The starting design is an 87-residue minibinder that rests two of its helices against the target, a DNA-binding protein from Alphaproteobacteria. All structures and binding effects described here come from computation, and none has been measured.

Target sequence: MCQIFAGQDPDRYESHTRRLRLNGQSTSIRLENSFWEIIDELAEKEGVSSPVFISTLHSEVLELRGEVPNFTSLLRCACLIHMDQSGAPSAKPVTAFGSERIHL

Starting design: SNRTPEEDAAYTAEMIARLRAVIELAQQGRLEEAAKANIRLEIDVVMNGSKATVEAIAEFLEEEEALLTPDQLFFKKMLKNMIEDMN

Backbone model:
């Protein structure tokens, strides 16, 4: 189980901003600490840094859609989908970070 | 979103009705069902909720605070952060 929700840490509700370079643009993303921890976990599982993980996702969406509206919301949804799939390990569909996920 | 004001109000009402159903599941002790329903509601609202929808749901959660699970308290805080980002 991910530690993010286990201890009911009040700091997980707070947000902080990370500055990233996405498609050549300096971009600031403000997310809840709980979601940053999920992103860091996902990047670790993929064997990449969190900035690389995020920029790769951004590039994939840009390539498929030609634009990336509401990228912060997309990140929140990716975290929530991960949480939903992690909470029920049996028989879940494989819908995580595939291209079909961005067509919700 | 591209919804009309009437469609947006209907969407908001549907989301609040789902949230009441989540609260009822939790009150019945059906905590796993409530948690799953809550996450899926959160996904819907994050993807599809207008500013007005997010504000209405955050206000509803504030009014019902005594009945909320920890997951729903997080939902309320996330919505408040989203509102701040929209301002």
């Amino acid at each position: 189980m991910c530690q993010i929700f286990a201890g009911q840490d009040p700091d997980r509700y707070e947000s902080h901003t990370r500055r990233l370079r996405l498609n050549g643009q300096s971009t600031s993303i403000r997310l809840e600490n709980s979601f940053w921890e999920i992103i860091d976990e996902l990047a670790e599982k993929e064997g990449v840094s969190s900035p690389v993980f995020i920029s790769t996702l951004h590039s994939e969406v840009l390539e498929l859609r030609g634009e990336v509206p509401n990228f912060t919301s997309l990140l929140r949804c990716a975290c929530l989908i991960h949480m939903d799939q992690s909470g029920a390990p049996s028989a879940k569909p494989v819908t995580a970070f595939g291209s079909e996920r961005i067509h919700l | 979103s591209n919804r009309t004001p009437e469609e947006d109000a209907a969407y908001t009402a549907e989301m609040i009705a789902r949230l009441r159903a989540v609260i009822e599941l939790a009150q019945q002790g059906r905590l796993e069902e409530a948690a799953k329903a809550n996450i899926r509601l959160e996904i819907d609202v994050v993807m599809n909720g207008s500013k007005a929808t997010v504000e209405a749901i955050a206000e509803f959660l504030e009014e019902e605070e005594a009945l909320l699970t920890p997951d729903q308290l997080f939902f309320k805080k996330m919505l408040k952060n989203m509102i701040e980002d929209m301002n």

Binder helix 2 lies along a largely nonpolar stretch of target helix that includes C77, L80 and I81, with binder R40 pairing with target D84. Binder helix 4 sets F74 and M78 against a patch around target F35, then reaches target S15, R30, E32 and R76 through polar side chains. Every mutation below is in the binder.

## Step 1: I43Q, P70V, E84K

I43 rests on target L80 and I81, P70 grazes target Y13, and E84 pairs with target R30. Are I43Q, P70V and E84K together positive, negative or null for affinity?

Strongly negative, by prediction, with no reliable placement on the target. Putting a polar group on a nonpolar patch and a positive charge beside arginine could both hurt.

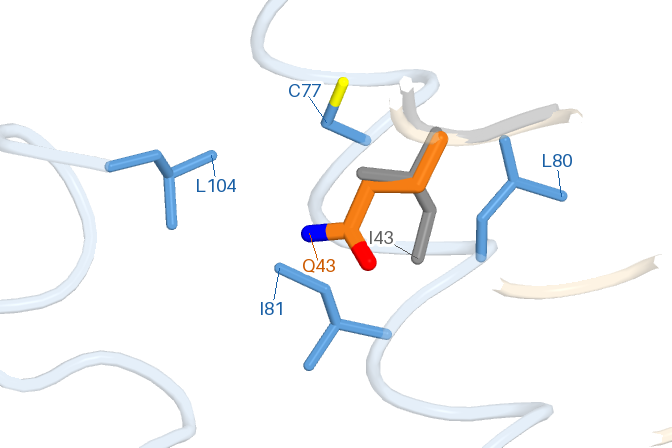
I43Q overlaid on the earlier design's pose near target C77, L80 and I81, with the old side chain gray, the new one orange and target residues blue. Each close-up shows one of several predicted models, with close polar atoms joined by dashes; the text goes by what most predictions agree on, which may be fewer bonds.

## Step 2: I39M, P70H, E84A

I39 lies against target M83 and D84, while P70 skims target Y13 and E84 pairs with target R30. Where does the I39M, P70H, E84A variant stand relative to the current lead?

Far behind in predicted binding, and its position is uncertain. Alanine cannot keep the salt bridge, though any of the three mutations may contribute.

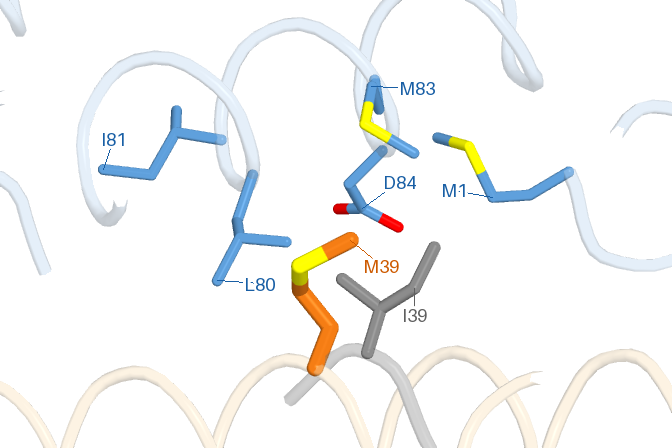
I39M beside target L80, M83 and D84.

## Step 3: M47Q

M47 sits against target C77. What is the net effect of M47Q?

A predicted gain, making this the current lead. Q47 still meets C77, so the contacts do not explain the improvement.

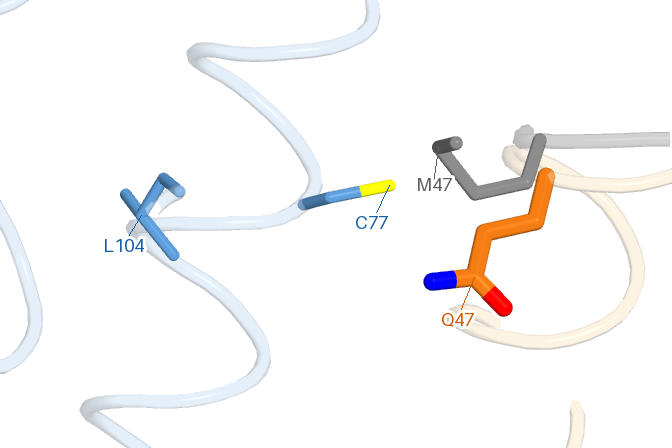
M47Q with target C77 and L104.

## Step 4: K36M, R40H, D71L

R40 forms a salt bridge with target D84, while K36 and D71 have no lasting partner. Are K36M, R40H and D71L favourable or unfavourable together?

Very unfavourable in the model, which finds no convincing bound arrangement. Histidine, shorter and mostly uncharged, is probably a poor partner for D84, but it is not tested alone.

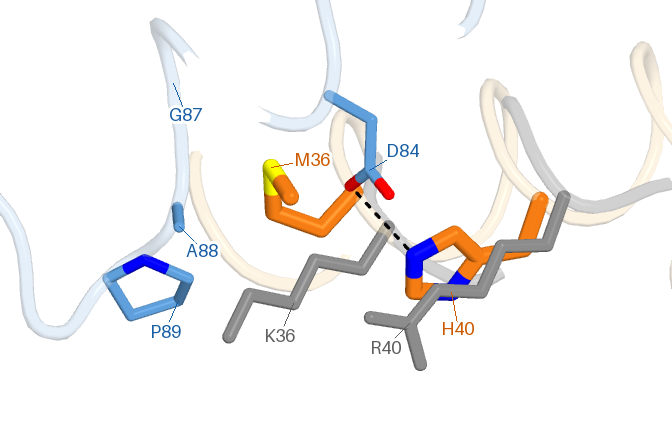
K36M and R40H near target D84, G87 and A88.

## Step 5: V46T

V46 touches target S73 and C77. How does V46T rate for affinity?

Negative, most likely. T46 is modelled holding C77 but losing S73. Threonine nearly matches valine in shape, which suggests this spot prefers a methyl to a hydroxyl.

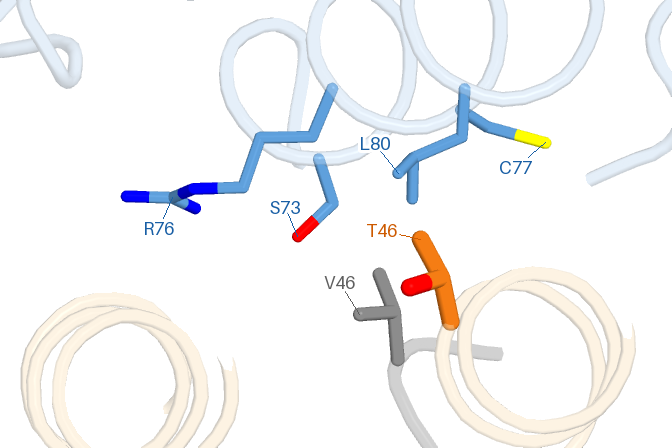
V46T among target S73, R76, C77 and L80.

## Step 6: M82L

M82 lightly touches target R76. Does M82L land ahead of the current lead, behind it or level?

Far behind, as computed. L82 only brushes target S73 and R76. Binder N81 gains a hydrogen bond to target R30, but binder D85 loses its salt bridge there and binder F74 leaves target S34. Replacing flexible methionine may unsettle the seating of helix 4.

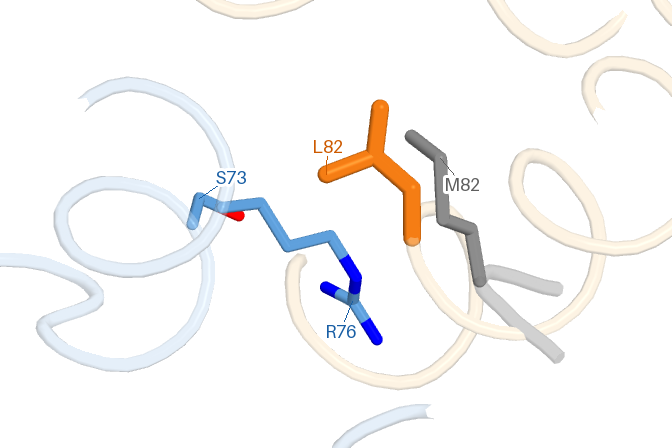
M82L next to target S73 and R76.

## Step 7: K36R, V54L

Neither K36 nor V54, in helix 3, touches the target consistently. What do K36R and V54L do to binding overall?

They bring a predicted gain, and both join the current lead. R36 just reaches target G87 and A88, while L54 stays off the interface. Arginine's reach or better packing within the binder might be responsible.

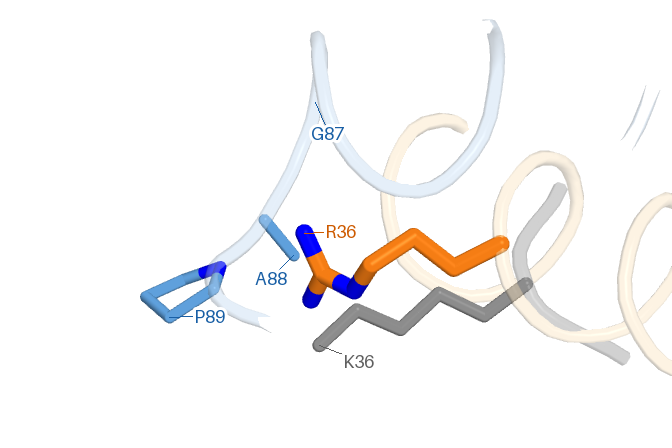
K36R near target G87, A88 and P89.

## Step 8: Q47M

Q47 rests on target C77. Is Q47M, restoring the original residue, favourable or unfavourable?

Unfavourable, the model says. M47 touches C77 too, so the reason remains unclear, but glutamine is now preferred in two backgrounds.

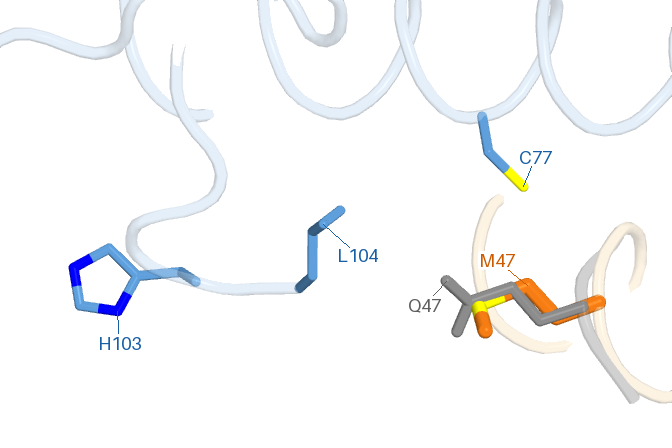
Q47M with target C77, H103 and L104.

## Step 9: R40K, M82E

R40 both leans on and pairs with target D84, and M82 lies against target R76. Are R40K and M82E positive, negative or null?

Negative, by prediction. K40 keeps the salt bridge without the packing, and E82 bonds to target S73 and R76. Binder I43 gains target D84, but binder V46 loses target S73 and binder M78 loses target E32. The new polar bonds apparently fail to repay the disturbed packing.

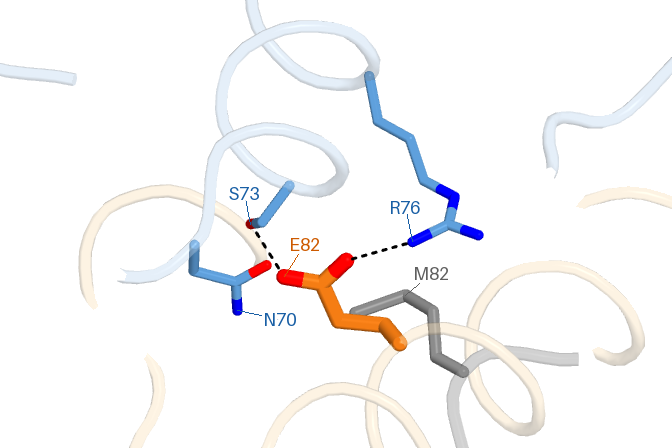
M82E near target N70, S73 and R76.

## Step 10: R36T, Q47W, N81T

R36 grazes target G87 and A88, Q47 meets target C77, and N81 hydrogen-bonds to target S15 and E32. Where do R36T, Q47W and N81T leave the design?

Behind the current lead in computed binding. T36 brushes target D84, W47 covers target L74 and C77, and T81 leans on target R30 without the former hydrogen bonds. Binder K77 gains a salt bridge to target E14, while binder D85 loses one to target R76. The missing polar bonds may outweigh the gains.

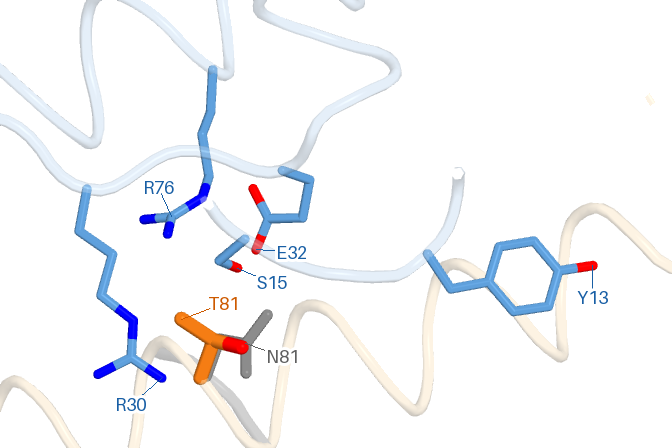
N81T among target S15, R30 and E32.

## Step 11: F74L, M82R

F74 nestles among target Y13, E32, S34 and F35, and M82 meets target R76. What is the net effect of F74L with M82R?

A large predicted loss, with no dependable docking. Leucine gives up a broad aromatic face, and R82 would bring like charges together; either could be responsible.

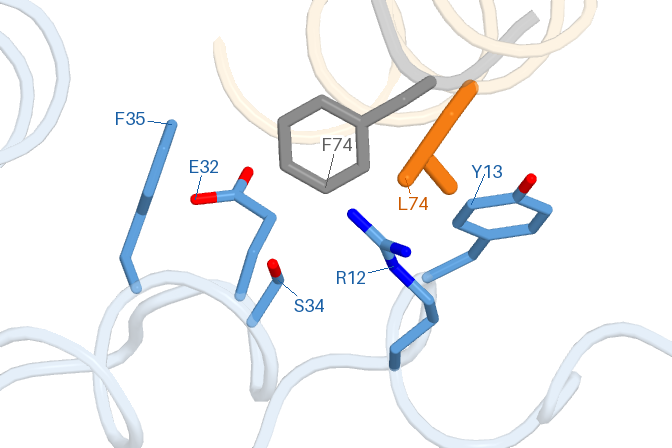
F74L overlaid on the earlier design's pose, with target Y13, E32, S34 and F35.

## Step 12: L73M, D85V

L73 has no regular partner, whereas D85 bridges target R30 and R76. Do L73M and D85V favour binding or work against it?

They are expected to work heavily against it, and the binder cannot be placed with confidence. Removing an acid from between two arginines is the likelier cause.

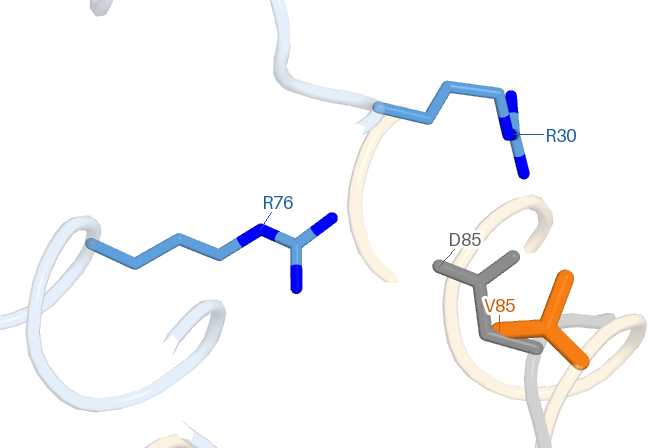
D85V overlaid on the earlier design's pose, with target R30 and R76.

## Step 13: N81S

N81 hydrogen-bonds to target S15 and E32. How does N81S rate for affinity?

Strongly negative, most likely. In the model S81 only skims target S15, R30, E32 and R76, and binder M78 loses target E32. Serine, like threonine earlier, seems too short to replace the amide's bonds.

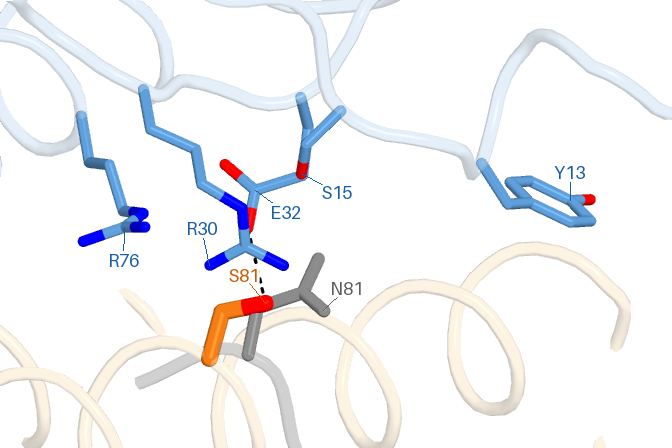
N81S among target S15, R30, E32 and R76.

## Step 14: R40A, K77R, E84Q

R40 pairs with target D84, K77 lies on target Y13, and E84 pairs with target R30. How does the R40A, K77R, E84Q variant compare with the current lead?

It is predicted to trail badly, with no settled binding position. Charge pairs are removed from both helices at once, plausibly masking any effect of R77.

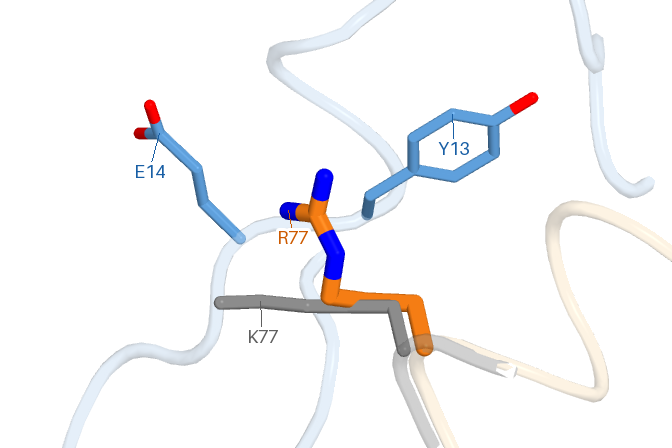
K77R beside target Y13 and E14.

## Step 15: I39R, R40K, M78I

I39 touches target M83 and D84, R40 pairs with that D84, and M78 spans target E32, F35 and R76. What do I39R, R40K and M78I add up to?

A large computed loss. R39 adds target L80 and K40 keeps only the salt bridge, while I78 loses R76. A charge against nonpolar residues and a shorter side chain at 78 are both suspects.

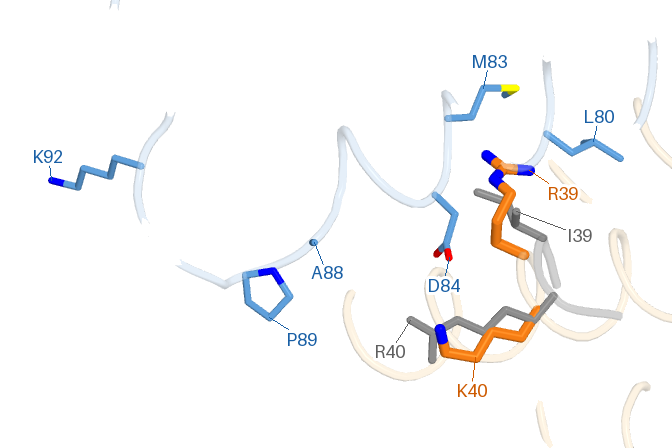
I39R and R40K near target L80, M83 and D84.

## Step 16: E42L

E42 rests against target L80. Is E42L favourable or unfavourable?

Unfavourable, by prediction. L42 meets the same leucine, so the contacts offer no explanation. A nonpolar partner for L80 is apparently not enough by itself.

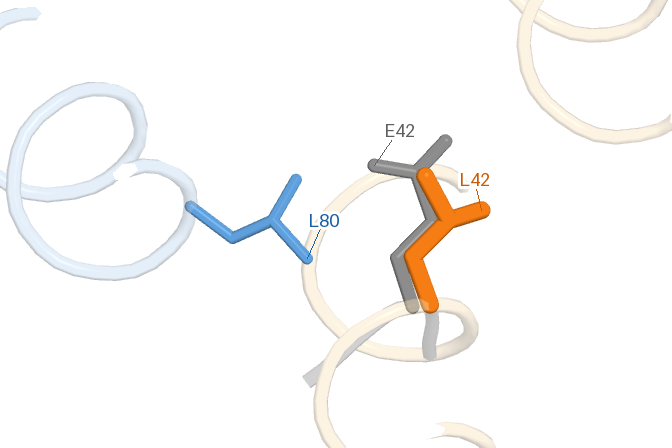
E42L beside target L80.

## Step 17: E64N, L73I

Neither E64 nor L73 keeps in touch with the target. Are E64N and L73I positive, negative or null?

Null, most likely, so the current lead stays. I73 is modelled against target Y13 and N64 remains out of contact, suggesting that an added contact need not help.

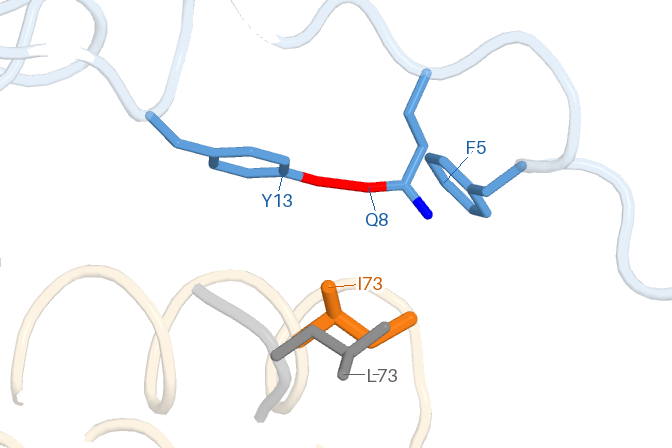
L73I near target F5, Q8 and Y13.

## Step 18: E42M, L67E, K80E

E42 lies on target L80, while L67 and K80 have no steady partners. Where does the E42M, L67E, K80E variant stand?

Ahead in predicted binding, and all three mutations are carried forward. M42 stays on L80, and neither new glutamate engages the target. Binder P70 now meets target A6, and binder D71 and F74 meet target F5, although binder D85 loses target R76. Engaging the target's N-terminal loop may explain the gain, which cannot be credited to any single mutation.

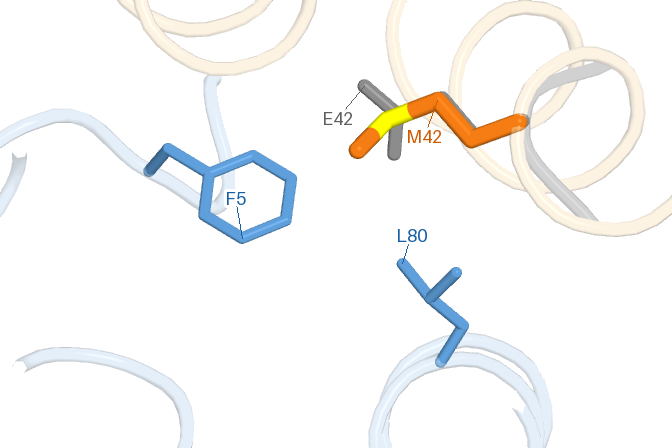
E42M with target F5 and L80.

## Step 19: M42D, K77P

M42 touches target L80, and K77 lies on target Y13 while pairing with target E14. What is the net effect of M42D and K77P?

A large predicted loss. D42 and P77 still touch L80 and Y13, but the salt bridge is gone. Proline probably strains helix 4, and short, charged aspartate may suit L80 poorly.

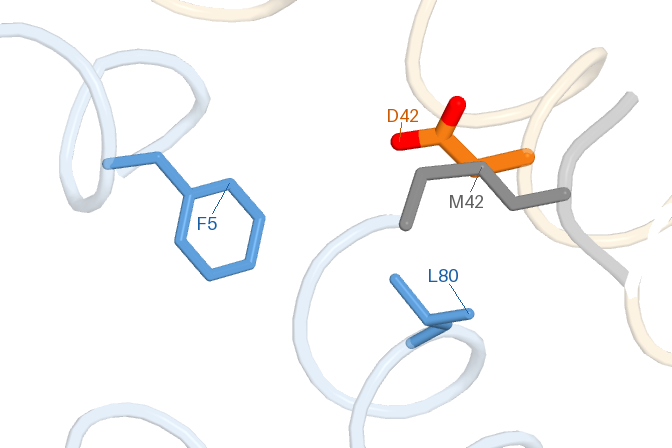
M42D with target F5 and L80.

## The final design

The best design overall comes from step 18 and carries K36R, E42M, Q at 47 from M47Q, V54L, L67E and K80E. It is predicted to bind far better than the start, with a confidently modelled interface.

Final design: SNRTPEEDAAYTAEMIARLRAVIELAQQGRLEEAARANIRLMIDVVQNGSKATLEAIAEFLEEEEAELTPDQLFFKKMLENMIEDMN

In this model binder R36 joins R40 in pairing with target D84. The target's N-terminal loop meets binder L31, A35, I39, P70, D71 and F74, with D71 hydrogen-bonding to the backbone of target I4 and F5.

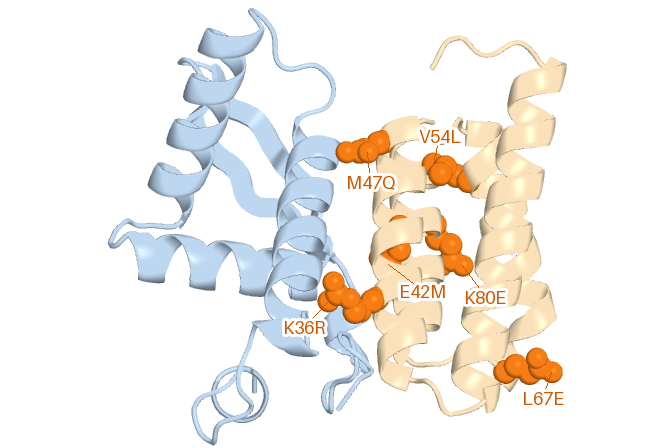
The whole final complex, with the target pale blue, the binder pale orange and side chains that differ from the start as orange spheres.

## What this target wants

On binder helix 2, the predictions favour nonpolar side chains at 39, 43 and 46 against the target's C77 to M83 stretch, glutamine at 47, and arginines at 36 and 40 near target D84. Methionine at 42 belongs to the best combination, though it is never tested alone.

On binder helix 4, they favour aromatic F74, flexible M78 and M82, lysine at 77 by target Y13 and E14, an amide at 81 for target S15 and E32, and acids at 84 and 85 facing target R30.

Single mutations argue against threonine at 46, leucine at 42 or 82, and serine at 81. Combined mutations suggest, less firmly, avoiding lost charge pairs, polar groups on the nonpolar patch and proline within helix 4. Extra contacts alone do not ensure better predicted binding, especially when existing ones are given up.